The target is a NUDIX hydrolase from Actinomycetes.

Target sequence: MKTCDNTSVGIVITDHQGRYLMFDRATFPPGTAPAAGHIDDHGTAEDAGRAEVEEELGLTVTGLTHVTGGWRDNPCRRLPGARSTGHCHEWTVYRAIVTGDLTPSAHETKNVRWITPDALQELADRTVAYAQGRIADAEFEAAPGIERVWMQWLANIAAFNTSPDDLRRVDQLTR

Starting nanobody (the binder, numbered sequentially along the chain): EVQLVESGGGLVQAGGSLRLSCVASGISASSLNVAWYRQPPGNERDWVATIAILGTRYADSVKGRFTVSRDNAKNTLYLQMNSLEPEDTATYYCWDINREIWGQGTLVTVSS

Structure prediction before any mutation:
């Protein structure tokens, strides 16, 4: 198991219709998310982002724009890095335009799909409802919303609407 | 160094309009994800609206009355406030989401 390098690259793939390519994570942490990964030995954050899109989805990046980022306490499966117990990452988040045929990694992704803004809002509302205590643990685990860290990044780029108080509640989730 | 400076606040009658400006320096306004917040007297800061690279969002309390926009030539972000109500009285702030930088604020007072 690799050591956490305290980095993450995230890639929000959009189409000309304003939809988002996302999937249910097959790995920890669970939830619906865009492609993401550590930088590791891929070189720059851009190099890592292109690599993750190809590895997870089989797509080629043709345009890449930095859109948000920052430090977040978020869980990952790796051994703890030098900066933390493996729960803190410096994120660089891109918006990407892609080409090619979708060939998802079964080891990393489930239910890969183009999500409309309205459908994304519904997933965000589900995660907020869970953070507010309105959905039981077992019910949420069976059908998670948006992965916790991605609630912040997607809100930052106005992909869905939620209050800052609710984002803070989501950030306080331990799962 | 990135800085945000708000202006355009003042006293306005209920039903009136006001446009706030958030002038950016040290970065192009076209690259910013900005949220507008307001702090009513004696209260916490409340989110008002977001203008981001990929879209705009509004709090329910201002939807249909407030509009966010940007003018890249002036390196400025705007909050257009229409149909103002006394409950809109607050100090308004722009917030650089990615860098977590606040402006100094501009006071809006809406009289009955």
């Amino acid at each position: 198991m690799k050591t956490c390098d305290n980095t993450s690259v995230g890639i929000v793939i959009t189409d000309h219709q304003g939809r988002y390519l996302m999937f249910d994570r097959a790995t920890f942490p669970p939830g619906t998310a865009p492609a993401a990964g550590h930088i590791d030995d891929h070189g720059t954050a851009e190099d890592a982002g292109r690599a993750e899109v190809e590895e997870e989805l089989g797509l080629t990046v043709t345009g890449l724009t930095h859109v948000t980022g920052g430090w977040r306490d978020n869980p990952c499966r790796r051994l703890p890095g030098a900066r933390s117990t493996g729960h803190c990452h410096e994120w660089t988040v891109y918006r990407a335009i892609v080409t090619g045929d979708l060939t998802p990694s079964a080891h990393e992704t489930k239910n890969v799909r183009w999500i409309t803004p309205d459908a994304l809002q519904e997933l965000a509302d589900r995660t907020v409802a869970y953070a507010q205590g309105r959905i039981a643990d077992a019910e949420f685990e069976a059908a998670p919303g948006i992965e916790r860290v991605w609630m912040q990044w997607l809100a930052n780029i106005a992909a869905f609407n939620t209050s800052p108080d609710d984002l803070r509640r989501v950030d306080q989730l331990t799962r | 160094e990135v800085q945000l400076v708000e202006s355009g606040g003042g006293l306005v009658q209920a039903g009136g309009s006001l446009r706030l400006s958030c002038v950016a320096s040290g970065i192009s306004a076209s690259s910013l994800n900005v949220a507008w917040y307001r702090q009513p007297p004696g209260n916490e800061r409340d989110w008002v609206a977001t203008i981001a690279i990929l879209g705009t969002r509004y709090a329910d309390s201002v939807k249909g009355r407030f509009t966010v926009s940007r003018d890249n030539a002036k390196n400025t972000l705007y909050l257009q406030m229409n149909s103002l109500e006394p409950e809109d009285t607050a100090t308004y702030y722009c917030w650089d989401i990615n860098r977590e930088i606040w402006g100094q604020g501009t006071l809006v007072t809406v009289s009955s």

Nothing here has been tested at the bench; all structures and effects on binding are computed predictions.

Round 1 makes Y58R and E100F, upon which the complex is predicted to form more readily. In the binder's CDR3, E100 has no lasting contact, whereas F100 lies against L167 and R168 on a target helix, plausibly because a ring can cover the leucine and the arginine's aliphatic stem. In CDR2, R58 loses the backbone hydrogen bond that Y58 makes to target N161. The pose also shifts: binder L54, W95 and I97 gain contacts with target V67, P164 and Q152 respectively, while binder R57 lets go of target A159 and binder N98 of target T68. Neither substitution can be credited alone, and both carry forward in the new parent, the running best design.

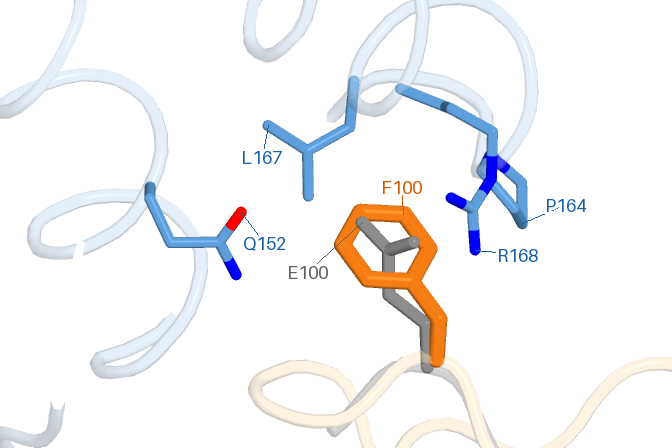
E100F near target Q152, P164, L167 and R168, with the old binder laid onto the new pose; in close-ups the old side chain is gray, the new one orange and target residues blue. In every panel, a dashed line is a polar contact in that particular model; the text follows the consensus of the predictions, so the two can differ.

Round 2 tries W95S and F100Q in CDR3, which produce about the same predicted binding as the parent. S95 gives up the tryptophan's contact with target P164, and Q100 leaves target L167 and R168 and only grazes R72. Elsewhere, binder E44 gains a salt bridge to target R169, though it also nears the like-charged D165. New polar contacts may offset the lost packing. The parent is unchanged.

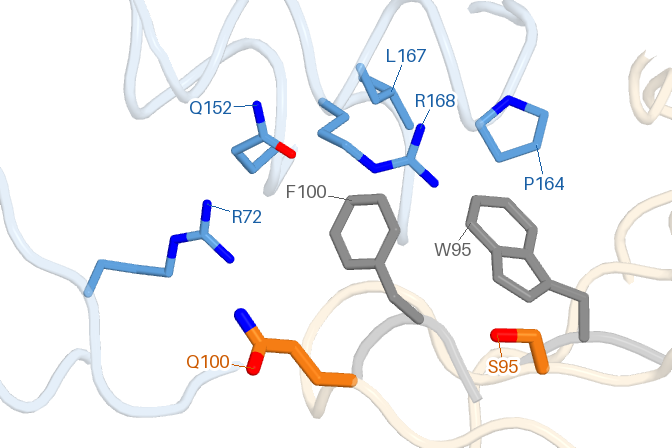
F100Q and W95S, with target R72, Q152, P164, L167 and R168.

Round 3 introduces L54H, R57S and I97V, giving a predicted affinity that is severely compromised. In the parent's CDR2, L54 rests on target V67, R95 and I157, and R57 lies on target A158 and hydrogen-bonds to N161. I97 in CDR3 touches target A155. The substitutions make the first position more polar and shorten the other two, but the variant cannot be placed reliably, so their effects cannot be separated.

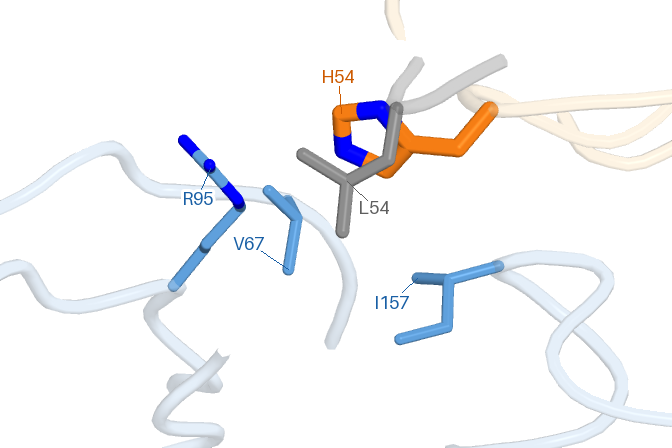
L54H, with target V67, R95 and I157.

Round 4 tests a binder with I53V, L54V and N98D, a weaker predicted hit than the parent. V53 still meets target V67, but the shorter V54 no longer reaches target I157. In CDR3, D98 keeps target N156 and picks up T68, yet loses the hydrogen bonds N98 makes to target G69 and R72. Aspartate lacks the donor of asparagine's amide, which may matter alongside the thinner packing.

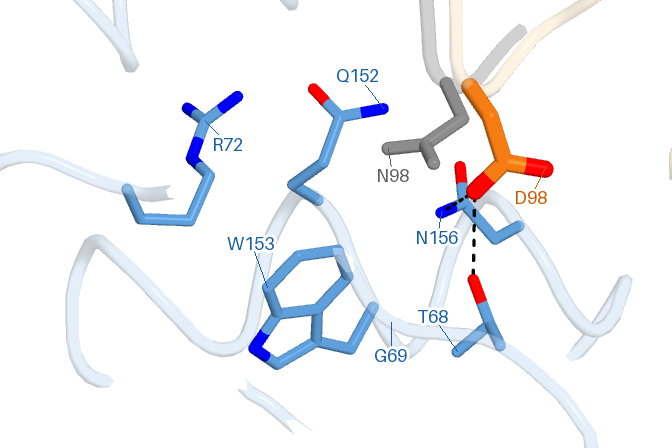
N98D, with target T68, G69, R72, Q152, W153 and N156.

Round 5 combines N33T, L54V and R57W, and predicted binding worsens sharply. The parent's N33, in CDR1, hydrogen-bonds toward target V67 and N156, and threonine has less reach. Valine trims the leucine that touches target I157, and tryptophan puts a rigid ring in place of the flexible, charged chain beside target A158. No dependable pose emerges to show which matters most.

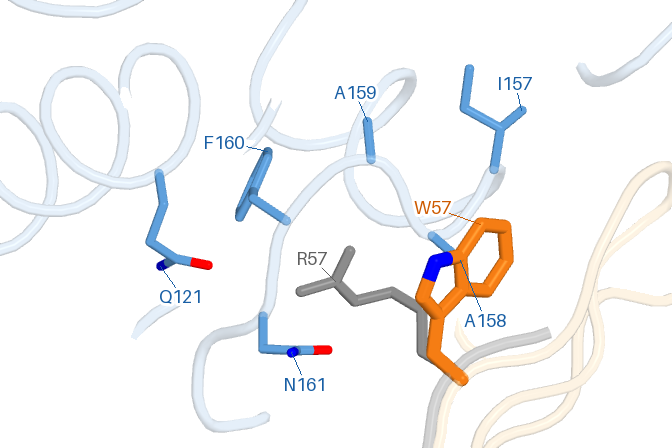
R57W laid onto the earlier design's pose, with target Q121 and I157 through N161.

Round 6 makes I53R, upon which the complex is predicted to form far less readily. I53 sits against V67 on a target strand, a pairing of two branched hydrocarbon side chains. The variant has no trustworthy pose, but a long, charged side chain probably suits this close, nonpolar contact poorly.

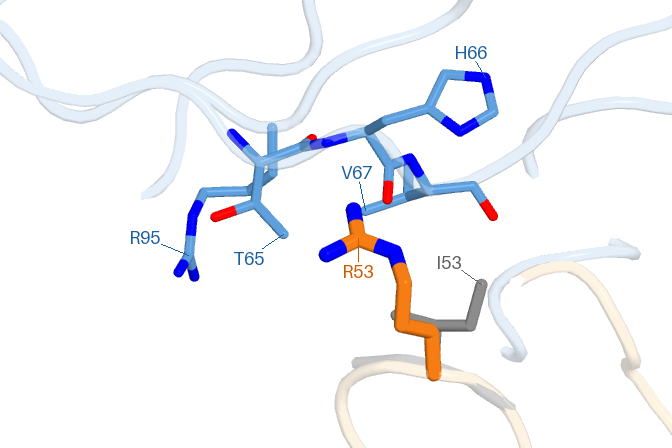
I53R laid onto the earlier design's pose, with target T65, H66, V67 and R95.

Round 7 tries R57N, which produces much looser predicted binding than the parent. Arginine stretches along a target loop, touching A158 and hydrogen-bonding to N161. Asparagine can also donate hydrogen bonds, but it is short and neutral, and the model cannot settle on a pose for it. The position seems to need length, positive charge or both.

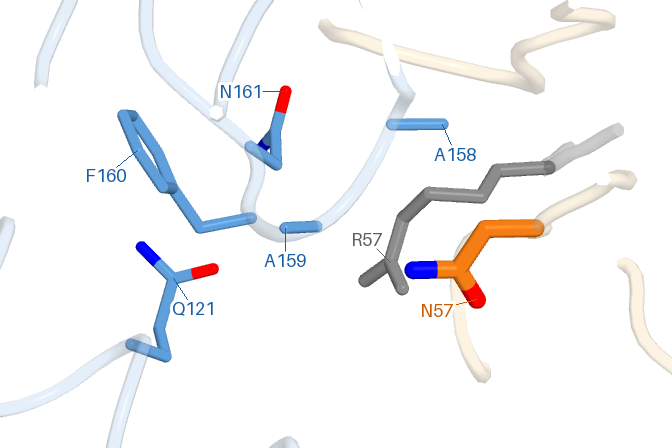
R57N, with target Q121, A158, A159, F160 and N161.

Round 8 introduces L54W, giving a predicted affinity that is badly compromised. Leucine fits among target V67, R95 and I157. Tryptophan offers more nonpolar surface, yet leaves the binder's placement uncertain, which suggests that the site has too little room for the double ring.

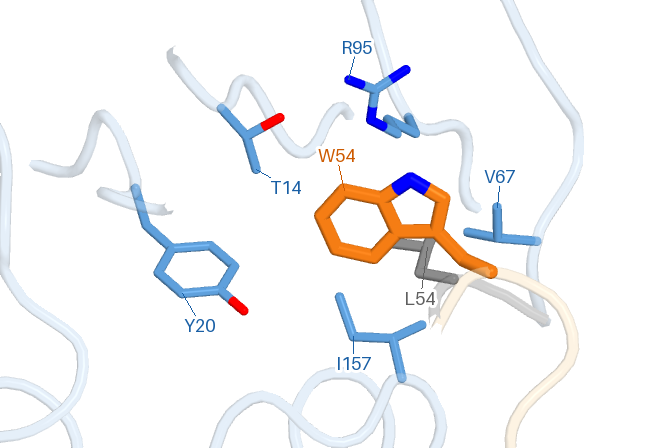
L54W, with target T14, Y20, V67, R95 and I157.

Round 9 tests a binder with R57K, a much stronger predicted hit than the parent. Lysine keeps the packing on target A158 and trades the hydrogen bond to N161 for one to the A158 backbone. Binder F100 also gains target Q152 and binder N98 adds a backbone bond to target N156, while framework W47 loses target N161. Lysine retains the length and charge that asparagine lacks, and its compact tip may meet the loop's backbone more easily than arginine's broad one. This design becomes the parent.

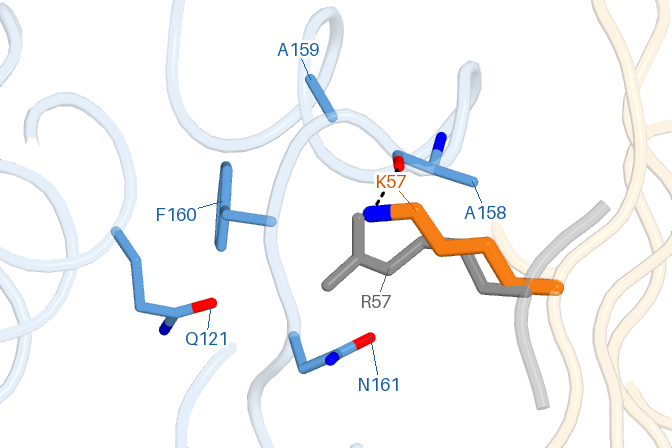
R57K, with target Q121, A158, A159, F160 and N161.

Round 10 combines I53W and W95G, and predicted binding worsens greatly, with no reliable pose. The first substitution puts a large ring against target V67, and the second removes the binder ring that covers target P164. Since W95S is tolerated alongside F100Q in round 2, crowding at position 53 is a reasonable suspect, although glycine could also loosen the base of CDR3.

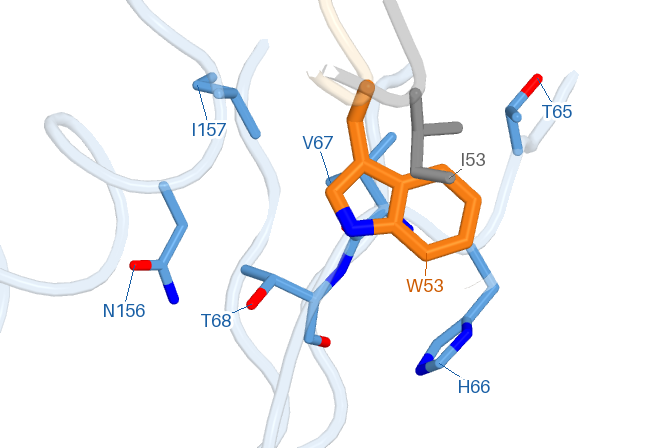
I53W laid onto the earlier design's pose, with target T65 through T68, N156 and I157.

Round 11 makes L54D, K57R and N98M, upon which the complex is predicted to form far less readily. Aspartate brings a charge to a position touching target V67 and I157, and K57R undoes the substitution from round 9. Methionine cannot reproduce the side-chain hydrogen bonds of binder N98 to target G69, R72 and N156. Any of these could contribute, and no convincing pose is found.

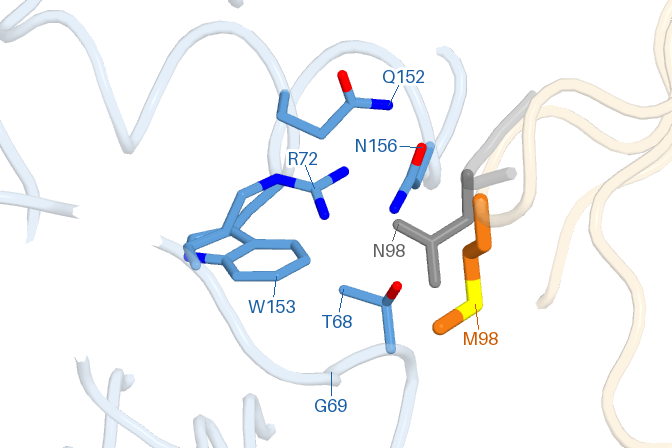
N98M laid onto the earlier design's pose, with target T68, G69, R72, Q152, W153 and N156.

Round 12 tries L54F, I97L and N98G, which produce much looser predicted binding than the parent. Phenylalanine adds bulk where tryptophan has already fared poorly. Leucine reshapes the side chain lying on target A155 and N156, and glycine removes the amide that ties CDR3 to target G69, R72 and N156. With the pose unresolved, the cause remains open.

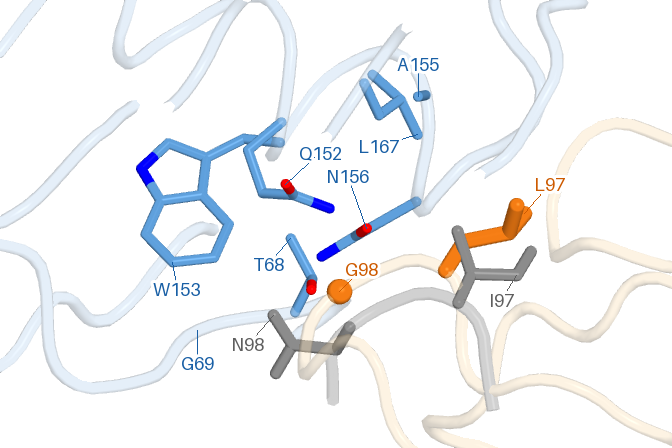
N98G and I97L, with target T68, G69, Q152, W153, A155, N156 and L167.

Round 13 introduces S31T, N33S and L54N, giving a predicted affinity that is improved. Binder position 31 has no stable contact before or after. S33 stays against target N156 but now hydrogen-bonds to T68. N54 leaves the leucine's site to lie on target T65 and bond to the H66 backbone. Binder I53 gains packing on H66 and a backbone-to-backbone bond with V67, and binder T50 meets target A158, while CDR3 gives up some contacts with target R72, A155 and N156. Closer pairing of CDR2 with the target strand may explain the gain, though no substitution is isolated. All three carry forward into the new parent.

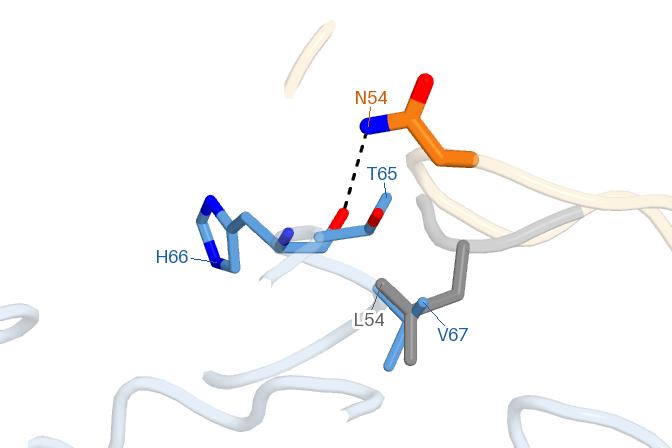
L54N, with the old binder laid onto the new pose, beside target T65, H66 and V67.

Round 14 tests a binder with N54R, a far weaker predicted hit than the parent. The short asparagine lies close against target T65 and the H66 backbone. Arginine yields no credible pose. As with tryptophan, size is a likely problem, and the nearby target R95 may also repel the added charge.

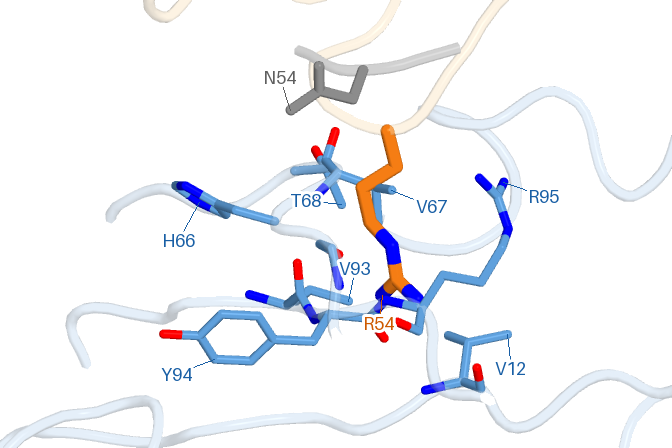
N54R laid onto the earlier design's pose, with target V12, T65 through T68 and V93 through R95.

Round 15 makes S33T, and predicted binding worsens. Threonine keeps both the hydrogen bond to target T68 and the packing on N156, while contact with target A158 passes from binder T50 to W47. The extra methyl group may nudge the interface, but the contacts do not clearly explain the loss.

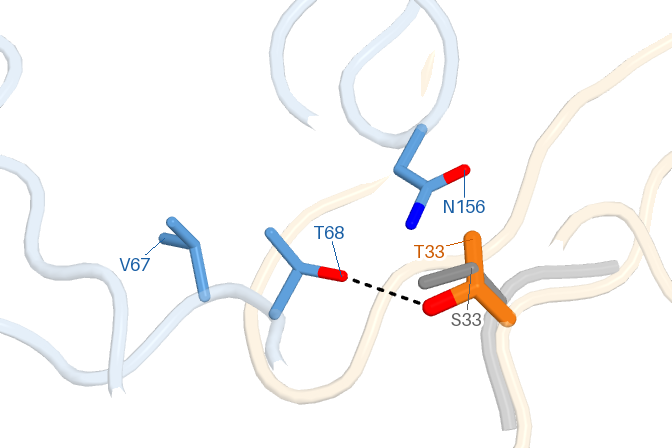
S33T, with target V67, T68 and N156.

The best design overall comes from round 13 and carries S31T, N33S, L54N, R57K, Y58R and E100F. Its interface is modelled with confidence, and it is predicted to bind far better than the starting nanobody.

Final sequence: EVQLVESGGGLVQAGGSLRLSCVASGISASTLSVAWYRQPPGNERDWVATIAINGTKRADSVKGRFTVSRDNAKNTLYLQMNSLEPEDTATYYCWDINRFIWGQGTLVTVSS

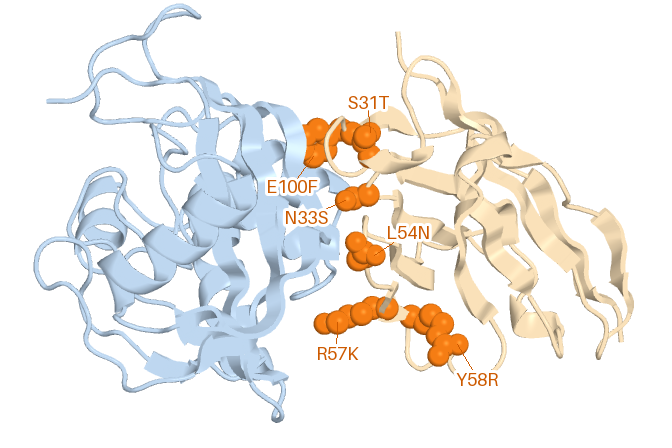
The whole final complex, with the target pale blue, the binder pale orange and side chains that differ from the start as orange spheres.

Against this target, the predictions favor a close-fitting CDR2 along the strand from T65 to T68, with isoleucine at binder position 53 and a modest side chain at 54, asparagine in the best design. Position 57 gives the clearest single gain, with lysine reaching the backbone of target A158. Serine is preferred to threonine at binder position 33, beside target T68 and N156. In CDR3, the best design keeps I97 against target Q152 and N156, and the polar N98 bonded to target G69, R72 and N156, though neither is varied alone. Binder aromatics Y37, W95 and W102 cover target P164, and F100 covers target L167, R168 and D171, but W95 and F100 can be replaced together at little predicted cost. The predictions argue against arginine at binder position 53 or 54, tryptophan at 54 and probably 53, and a short, neutral side chain at 57.